Researcher: The target is the FDX-ACB domain of the phenylalanine--tRNA ligase beta subunit from Bifidobacterium longum.

Target sequence: STFPPVKQDLAFTVDETVTAGQLENVIRKAAGANLESIELFDVFTGEQVGEGKKSLAYAVVFRSPSKTLSAEDSDAIRKAIVAEAAEIGAQLR

Starting minibinder: MSLEEIERELYRLKMAYANALENIFRARKELGGRFAEELDELDEEAYKRYLAVARANRDVKKALQ

The two are predicted to dock like this:
């Protein structure tokens, strides 16, 4: 694809038992065909995150094979991700 | 500076921002709601920098592989 990518960092607070792979799979499913890549780059714990919880940060790249993704397109993808992540208790920071 | 030294320095910086985030959290509790907007701004800035350094540290680690 020659269309420009949209790069975003998404960080979720989850219960400590939620694995990075589990949340990655949720993000892939929600983002669908526009997800070019996803990579966990950080796991954060501490009082701010809360006892029994952790923060998982992913670098995601969205790209369409057929058009430049608009801000509205990117927002819709992010909202779909947030909705699906919430079903396993993951909250976007 | 070598790539290994750069990785080490980025890790130290990441941990410094992690400490800053924890300190902001503790300050919020100690101040009992006072200065909430100022602390929210500091938290947002520190968190953005934390993520940027964490990503840079990860990128340098990958380059060392």
């Amino acid at each position: 694809s020659t269309f420009p990518p949209v790069k975003q960092d998404l960080a979720f607070t989850v219960d400590e038992t939620v694995t990075a792979g589990q949340l990655e799979n949720v993000i892939r499913k929600a983002a669908g065909a526009n997800l070019e890549s996803i990579e966990l780059f950080d796991v954060f714990t501490g009082e701010q995150v809360g006892e029994g919880k952790k923060s998982l940060a992913y670098a995601v790249v969205f790209r369409s094979p057929s058009k430049t993704l608009s801000a509205e397109d990117s927002d819709a993808i992010r909202k779909a991700i947030v909705a699906e992540a919430a079903e396993i208790g993951a909250q976007l920071r | 500076m070598s790539l290994e030294e750069i990785e080490r320095e980025l890790y130290r910086l990441k941990m410094a921002y992690a400490n800053a985030l924890e300190n902001i959290f503790r300050a919020r509790k100690e101040l009992g709601g006072r200065f909430a907007e100022e602390l929210d701004e500091l938290d947002e800035e520190a968190y953005k920098r934390y993520l940027a350094v964490a990503r840079a540290n990860r990128d340098v680690k990958k380059a060392l592989q």

Modeller: All structures and effects on binding here are computed, and none has been tested experimentally.

Researcher: True or false: valine in place of the binder's Phe25, with glutamate in place of Ala52, would cost it some binding.

Modeller: True, binding is predicted to fall, so the starting design remains the incumbent. Val25, on helix 1, lies against target Glu47 and Gln48 as phenylalanine does, while position 52, on helix 2, has no lasting contact either way. Binder Leu51 gains contact with target Ala11, and binder Asp43 loses its hydrogen bond to target Gln48. These changes don't clearly implicate either substitution.

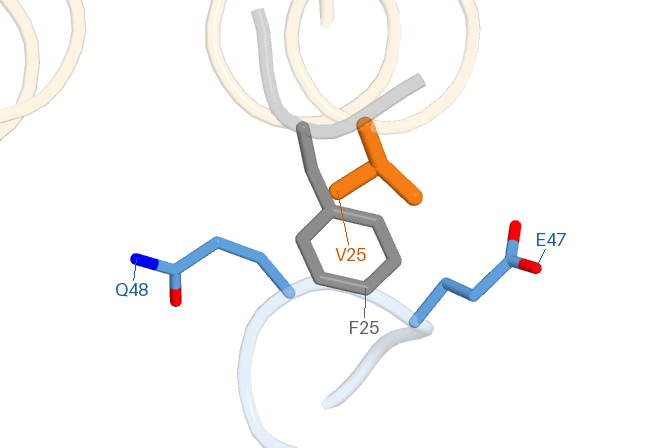
Valine (orange) in place of binder Phe25 (gray), with target Glu47 and Gln48 (blue). The close-ups each come from a single predicted structure, whose polar contacts are dashed; the discussion ignores those that don't recur across predictions.

Researcher: Does binding suffer with glutamine in place of binder Glu22, phenylalanine in place of Tyr47, serine in place of Ala54 and valine in place of Arg55?

Modeller: No; predicted binding is about the same, and the incumbent stays. Gln22 hydrogen-bonds to target Glu47, removing a like-charge pairing but giving up bonds to the target's backbone. Phe47 adds contact with target Ala11, and Ser54 still sits against target Phe41 and Asp42. Val55 touches target Asp9 without arginine's salt bridge. Gains and losses may cancel.

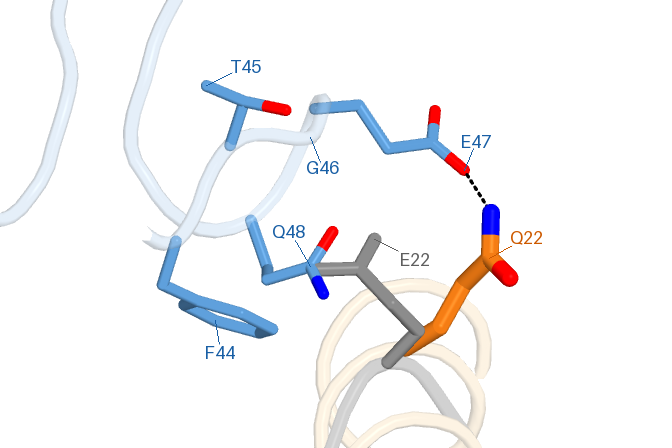
Glutamine in place of binder Glu22, beside target residues Phe44 through Gln48.

Researcher: Does aspartate in place of binder Glu22, with histidine in place of Tyr47, help or hurt?

Modeller: It hurts badly in the prediction, leaving no reliable bound arrangement. In the incumbent, Glu22 reaches the backbone of target Glu47 and Gln48, and Tyr47 rests on target Arg93. Aspartate may be too short, or histidine too polar.

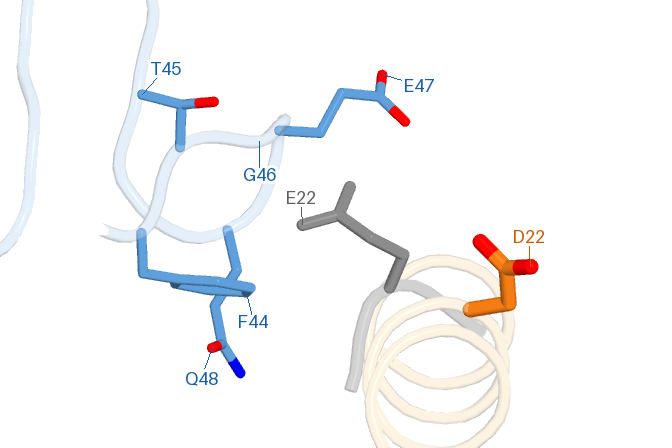
Aspartate in place of binder Glu22, overlaid on the incumbent's pose near target Phe44 through Gln48.

Researcher: What's the likely effect of lysine in place of binder Arg26 and histidine in place of Tyr50?

Modeller: A large predicted loss, with the binder's placement uncertain. Arg26 forms a salt bridge with target Glu47, while Tyr50 hydrogen-bonds to target Asp42 and lies against target Phe44. A smaller ring may not manage both jobs, though the lysine could also contribute.

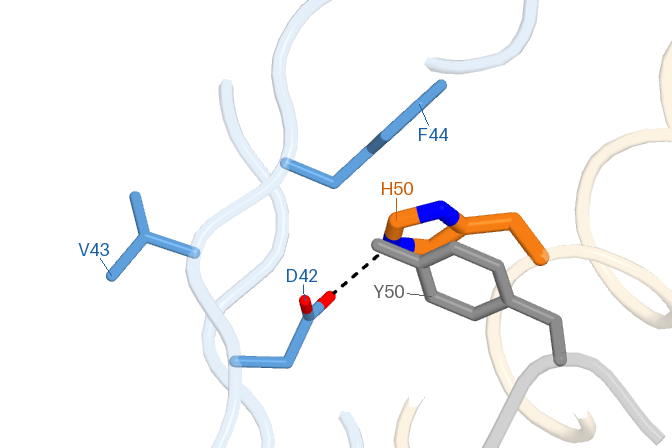
Histidine in place of binder Tyr50, with target Asp42, Val43 and Phe44.

Researcher: True or false: with leucine in place of its Arg58, the binder no longer binds as well as the incumbent.

Modeller: False; it is expected to bind about as well, though the incumbent stays. Leucine keeps the contact with target Phe41 but loses the salt bridge to target Glu39 and the hydrogen bond to target Leu40's backbone. Those polar links apparently bring little net benefit.

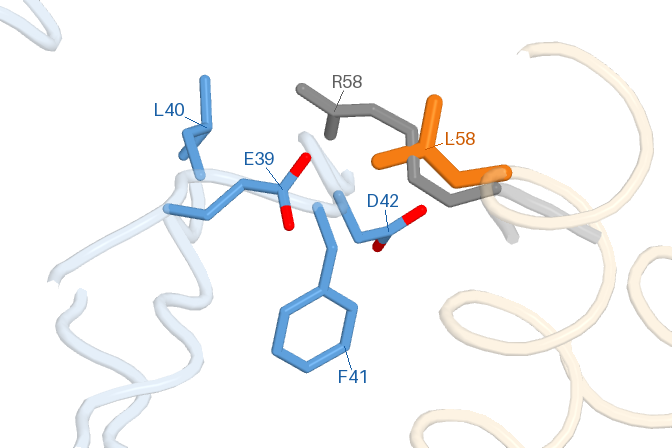
Leucine in place of binder Arg58, with target Glu39, Leu40, Phe41 and Asp42.

Researcher: True or false: valine in place of binder Phe25 and phenylalanine in place of Tyr47 would cost some binding.

Modeller: False; predicted binding improves, and this variant becomes the incumbent. Val25 still meets target Glu47 and Gln48. Phe47 stays against target Arg93, and both it and binder Leu51 now reach target Ala11. Dropping the hydroxyl may suit that nonpolar spot, but neither substitution is tested alone.

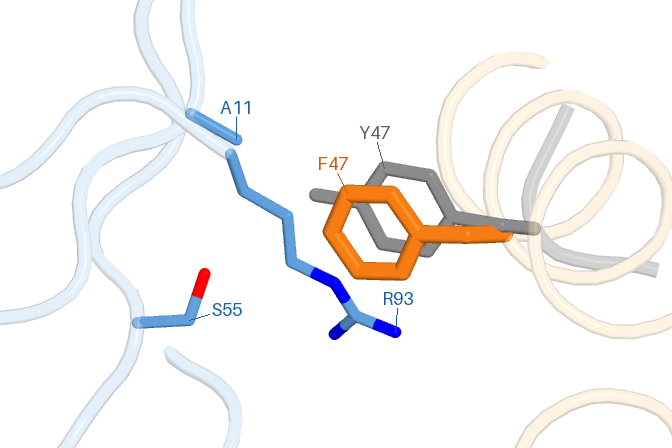
Phenylalanine in place of binder Tyr47, with target Ala11, Ser55 and Arg93.

Researcher: Does proline in place of binder Arg58 impair binding?

Modeller: Yes, severely, according to the model, which gives no dependable complex. Arginine contacts target Glu39 and Phe41, yet leucine is tolerated here, so the likelier problem is the backbone. Proline lacks an amide hydrogen and may disrupt helix 2.

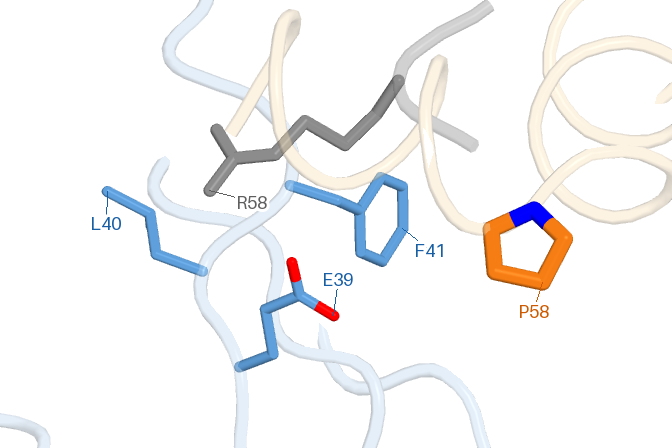
Proline in place of binder Arg58, overlaid on the incumbent's pose beside target Glu39, Leu40 and Phe41.

Researcher: Do histidines in place of binder Phe47 and Arg58 help or hurt?

Modeller: They are predicted to hurt greatly, and the new contacts can't be assigned. The incumbent's Phe47 touches target Ala11 and Arg93, and its Arg58 pairs with target Glu39. Both variants with His47 fare badly, which casts suspicion on a polar ring there.

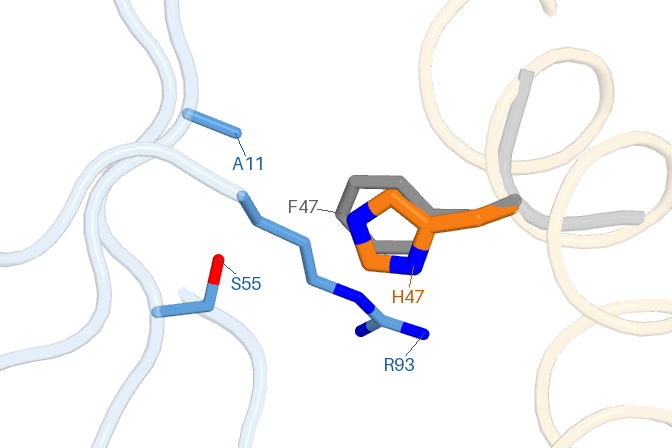
Histidine in place of binder Phe47, overlaid on the incumbent's pose near target Ala11, Ser55 and Arg93.

Researcher: What's the likely effect of tyrosine in place of binder Val25 and alanine in place of Phe47?

Modeller: A steep drop in computed binding, with no trustworthy pose. Alanine probably cannot span target Ala11 and Arg93 as the ring does. Tyrosine might also fit poorly beside target Glu47 and Gln48, although the starting phenylalanine shows there can be room for a ring.

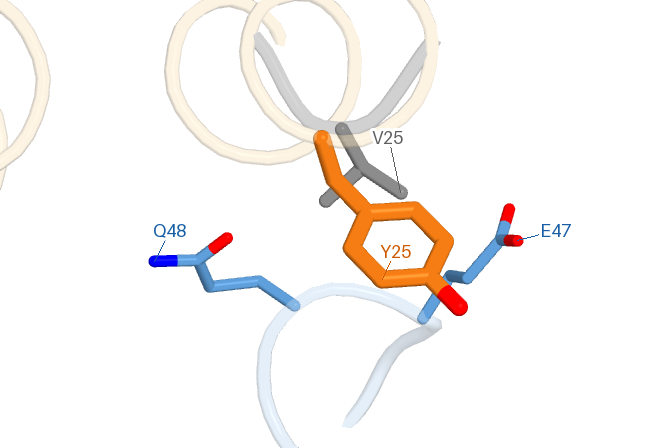
Tyrosine in place of binder Val25, overlaid on the incumbent's pose beside target Glu47 and Gln48.

Researcher: True or false: with glycine in place of binder Ala18, isoleucine in place of Asn23, methionine in place of Leu51 and histidine in place of Arg58, binding falls below the incumbent's.

Modeller: False; it is modelled to bind better, and all four carry forward. Met51 keeps leucine's contacts with target Ala11 and Phe41 and adds target Asp9 and Ala57, suggesting that a flexible chain fits these strands well. His58 replaces the salt bridge to target Glu39 with a hydrogen bond. Gly18 only grazes target Phe44, where alanine rests against it, and Ile23 has no persistent contact. The credit can't be divided.

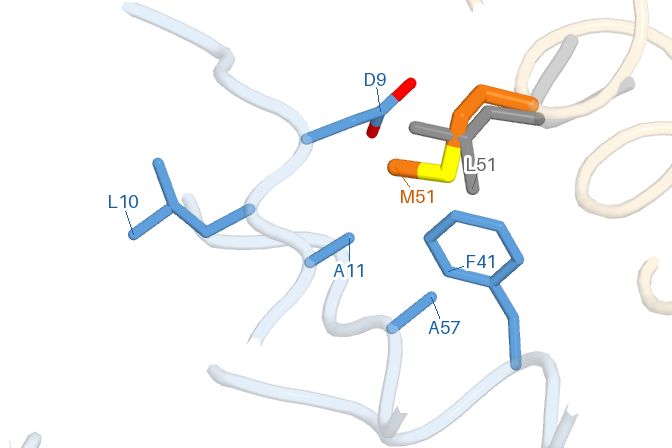
Methionine in place of binder Leu51, with target Asp9, Ala11, Phe41 and Ala57.

Researcher: True or false: glutamate in place of binder Ala52 and arginine in place of His58 would cost some binding.

Modeller: True, a loss is predicted. Arg58 restores the salt bridge to target Glu39 and bonds to target Leu40's backbone, but binder Asp59 now sits near that same glutamate and may repel it. Glu52 makes no steady contact, yet appears in a losing variant again, so either substitution could be responsible.

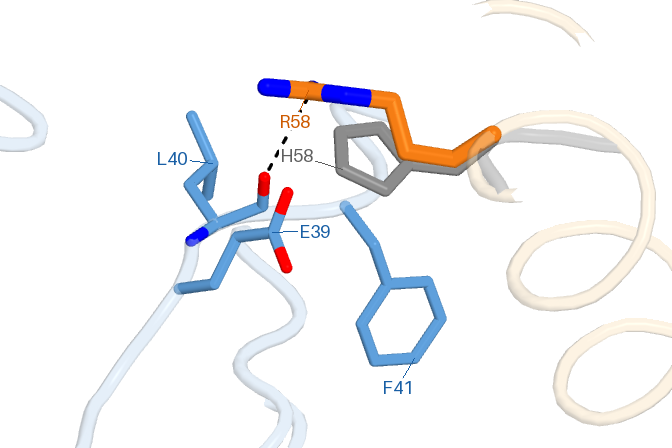
Arginine in place of binder His58, with target Glu39, Leu40 and Phe41.

Researcher: Does leucine in place of binder Glu22, with arginine in place of Lys29, impair binding?

Modeller: No, it improves predicted binding and gives a new incumbent. Leu22 lies against target Glu47 and Gln48, sacrificing backbone hydrogen bonds but removing a negative charge beside that acidic loop. Arg29 retains lysine's salt bridge to target Glu47, and binder Gly18 gains a backbone hydrogen bond to target Gln48. Less repulsion and a closer fit plausibly explain the pair's benefit.

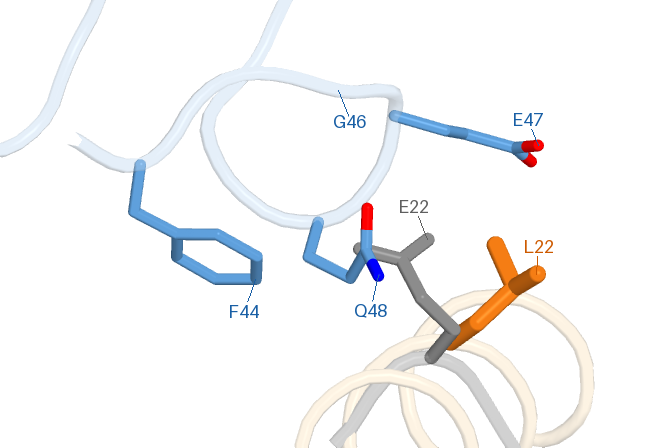
Leucine in place of binder Glu22, with target Phe44, Gly46, Glu47 and Gln48.

Researcher: Do arginines in place of binder Gly18 and His58 help or hurt?

Modeller: They hurt, by the model's estimate. Arg18 adds contact with target Phe44 and a hydrogen bond to target Thr45's backbone, while Arg58 trades histidine's hydrogen bond to target Glu39 for a salt bridge. The contacts look richer and don't explain the loss.

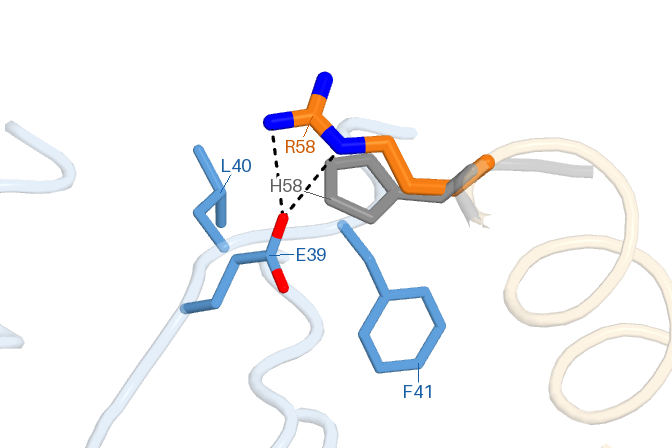
Arginine in place of binder His58, beside target Glu39, Leu40 and Phe41.

Researcher: What's the likely effect of arginines in place of binder Leu22, Glu44 and His58, plus leucine in place of Met51?

Modeller: Weaker predicted binding, in a different pose. Position 22 moves from target Glu47 and Gln48 to target Leu40, and position 51 from target Asp9 and Ala11 to target Thr45. Arg44 newly reaches target Thr17 and Thr19, while position 58 loses its partners. With so much rearranged, no single cause stands out.

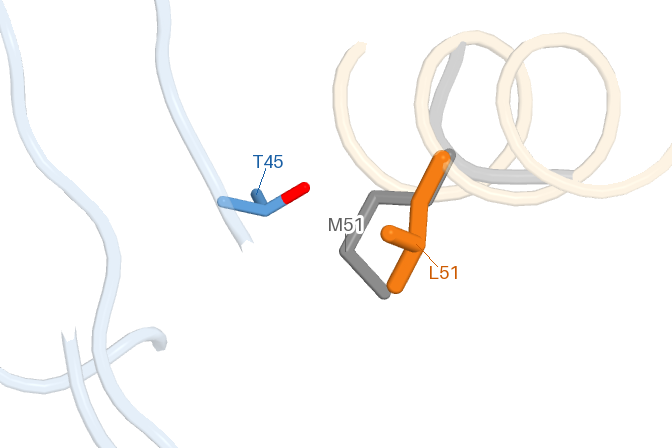
Leucine in place of binder Met51 near target Thr45, with the incumbent overlaid on the new pose.

Researcher: True or false: with threonine in place of its Ser2, the binder no longer matches the incumbent.

Modeller: False; computed binding is essentially unchanged, and serine stays. Neither side chain at this loop position holds a contact with the target.

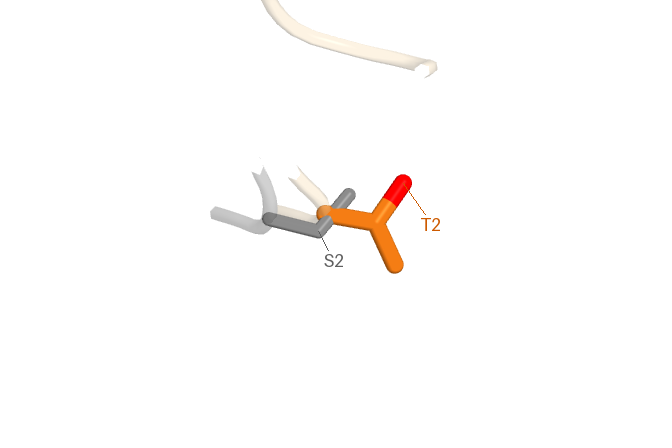
Threonine in place of binder Ser2, with no target residue close enough to show.

Researcher: True or false: glycine in place of binder Ala56 would cost some binding.

Modeller: False; a gain is predicted, making this the incumbent. Neither residue steadily touches the target, and glycine usually destabilizes helices, so this improvement in helix 2 goes unexplained.

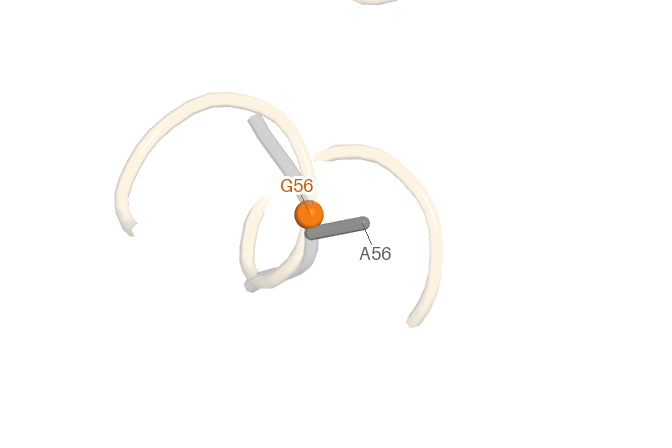
Glycine in place of binder Ala56, with no target residue close enough to show.

Researcher: Is binding impaired by arginine in place of binder Lys14, serine in place of Gly18, phenylalanine in place of Leu22 and lysine in place of Ala54?

Modeller: Yes, predicted binding falls sharply. The binder shifts, and these positions lose their hold on target Phe41, Asp42, Glu47 and Gln48. Binder Arg26 also loses its salt bridge to target Glu47. Every replacement is larger, so crowding is a plausible cause.

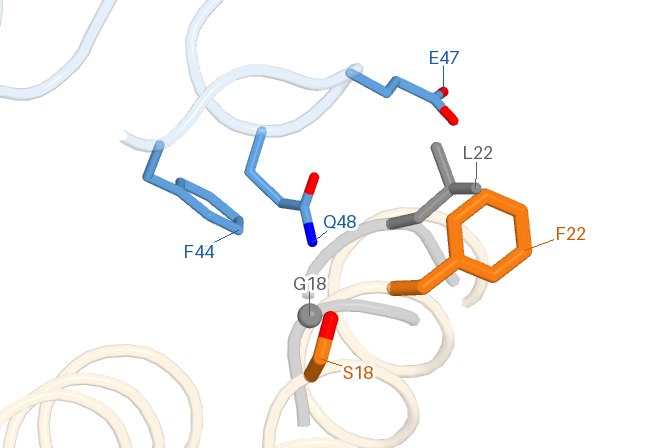
Phenylalanine in place of binder Leu22 and serine in place of Gly18, with target Phe44, Glu47 and Gln48.

Researcher: Does isoleucine in place of binder Ala54, with lysine in place of Arg55, help or hurt?

Modeller: It is expected to hurt greatly, and no convincing pose emerges. Ala54 sits against target Phe41 and Asp42, while Arg55 pairs with target Asp9 and touches target Phe41 and Ala59. Since the variant containing Ser54 and Val55 holds up, bulk at 54 is the likelier problem, though that isn't isolated.

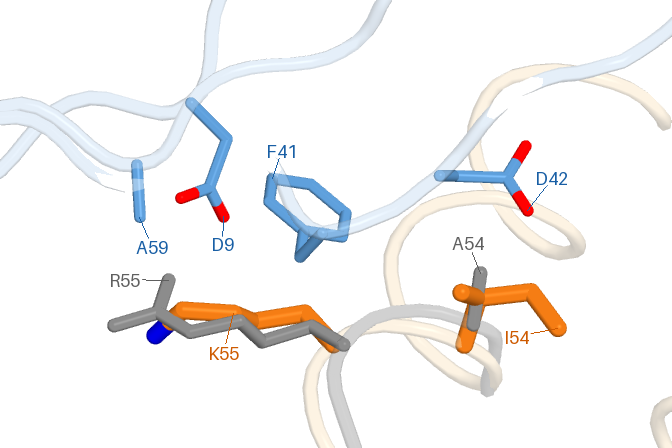
Lysine in place of binder Arg55 and isoleucine in place of Ala54, with target Asp9, Phe41, Asp42 and Ala59.

Researcher: Which design comes out best?

Modeller: The incumbent carrying Gly18, Leu22, Ile23, Val25, Arg29, Phe47, Met51, Gly56 and His58. It is predicted to bind far better than the start, with a confidently modelled interface.

Final sequence: MSLEEIERELYRLKMAYGNALLIIVRARRELGGRFAEELDELDEEAFKRYMAVARGNHDVKKALQ

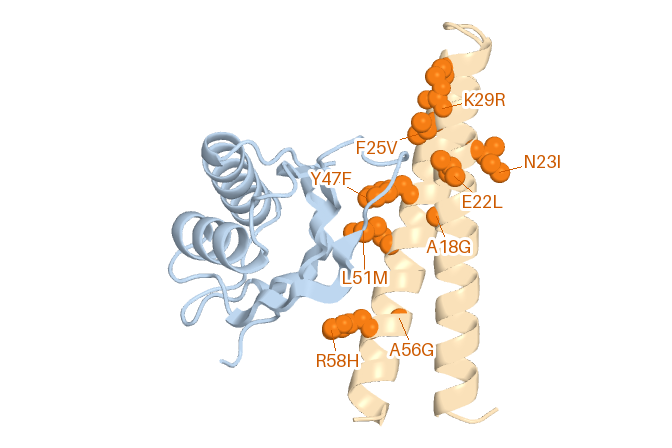
The final complex, with the target pale blue, the binder pale orange and side chains that differ from the start as orange spheres.

Researcher: What does this target want from a binder?

Modeller: The predictions favor a nonpolar core on binder helix 2: Phe47 against target Ala11 and Arg93, flexible Met51 across the strands, and a small residue at 54 beside target Phe41. Binder Tyr50 supplies both a ring for target Phe44 and a hydrogen bond to target Asp42. Around these, binder Lys14, Asp43, Arg55 and Lys62 pair with target Asp42, Arg93, Asp9 and Glu39, respectively. Binder position 58 seems to need no salt bridge, and histidine serves there.

On helix 1, they favor meeting the target's Glu47 and Gln48 loop with nonpolar Leu22 and Val25 and positive Arg26 and Arg29. Binder Gly56 is favored too, for no evident reason. They argue against proline at binder position 58 and, less certainly because the substitutions come in groups, against histidine or alanine at 47, histidine at 50, glutamate at 52, bulk at 54 and a return to arginine at 58.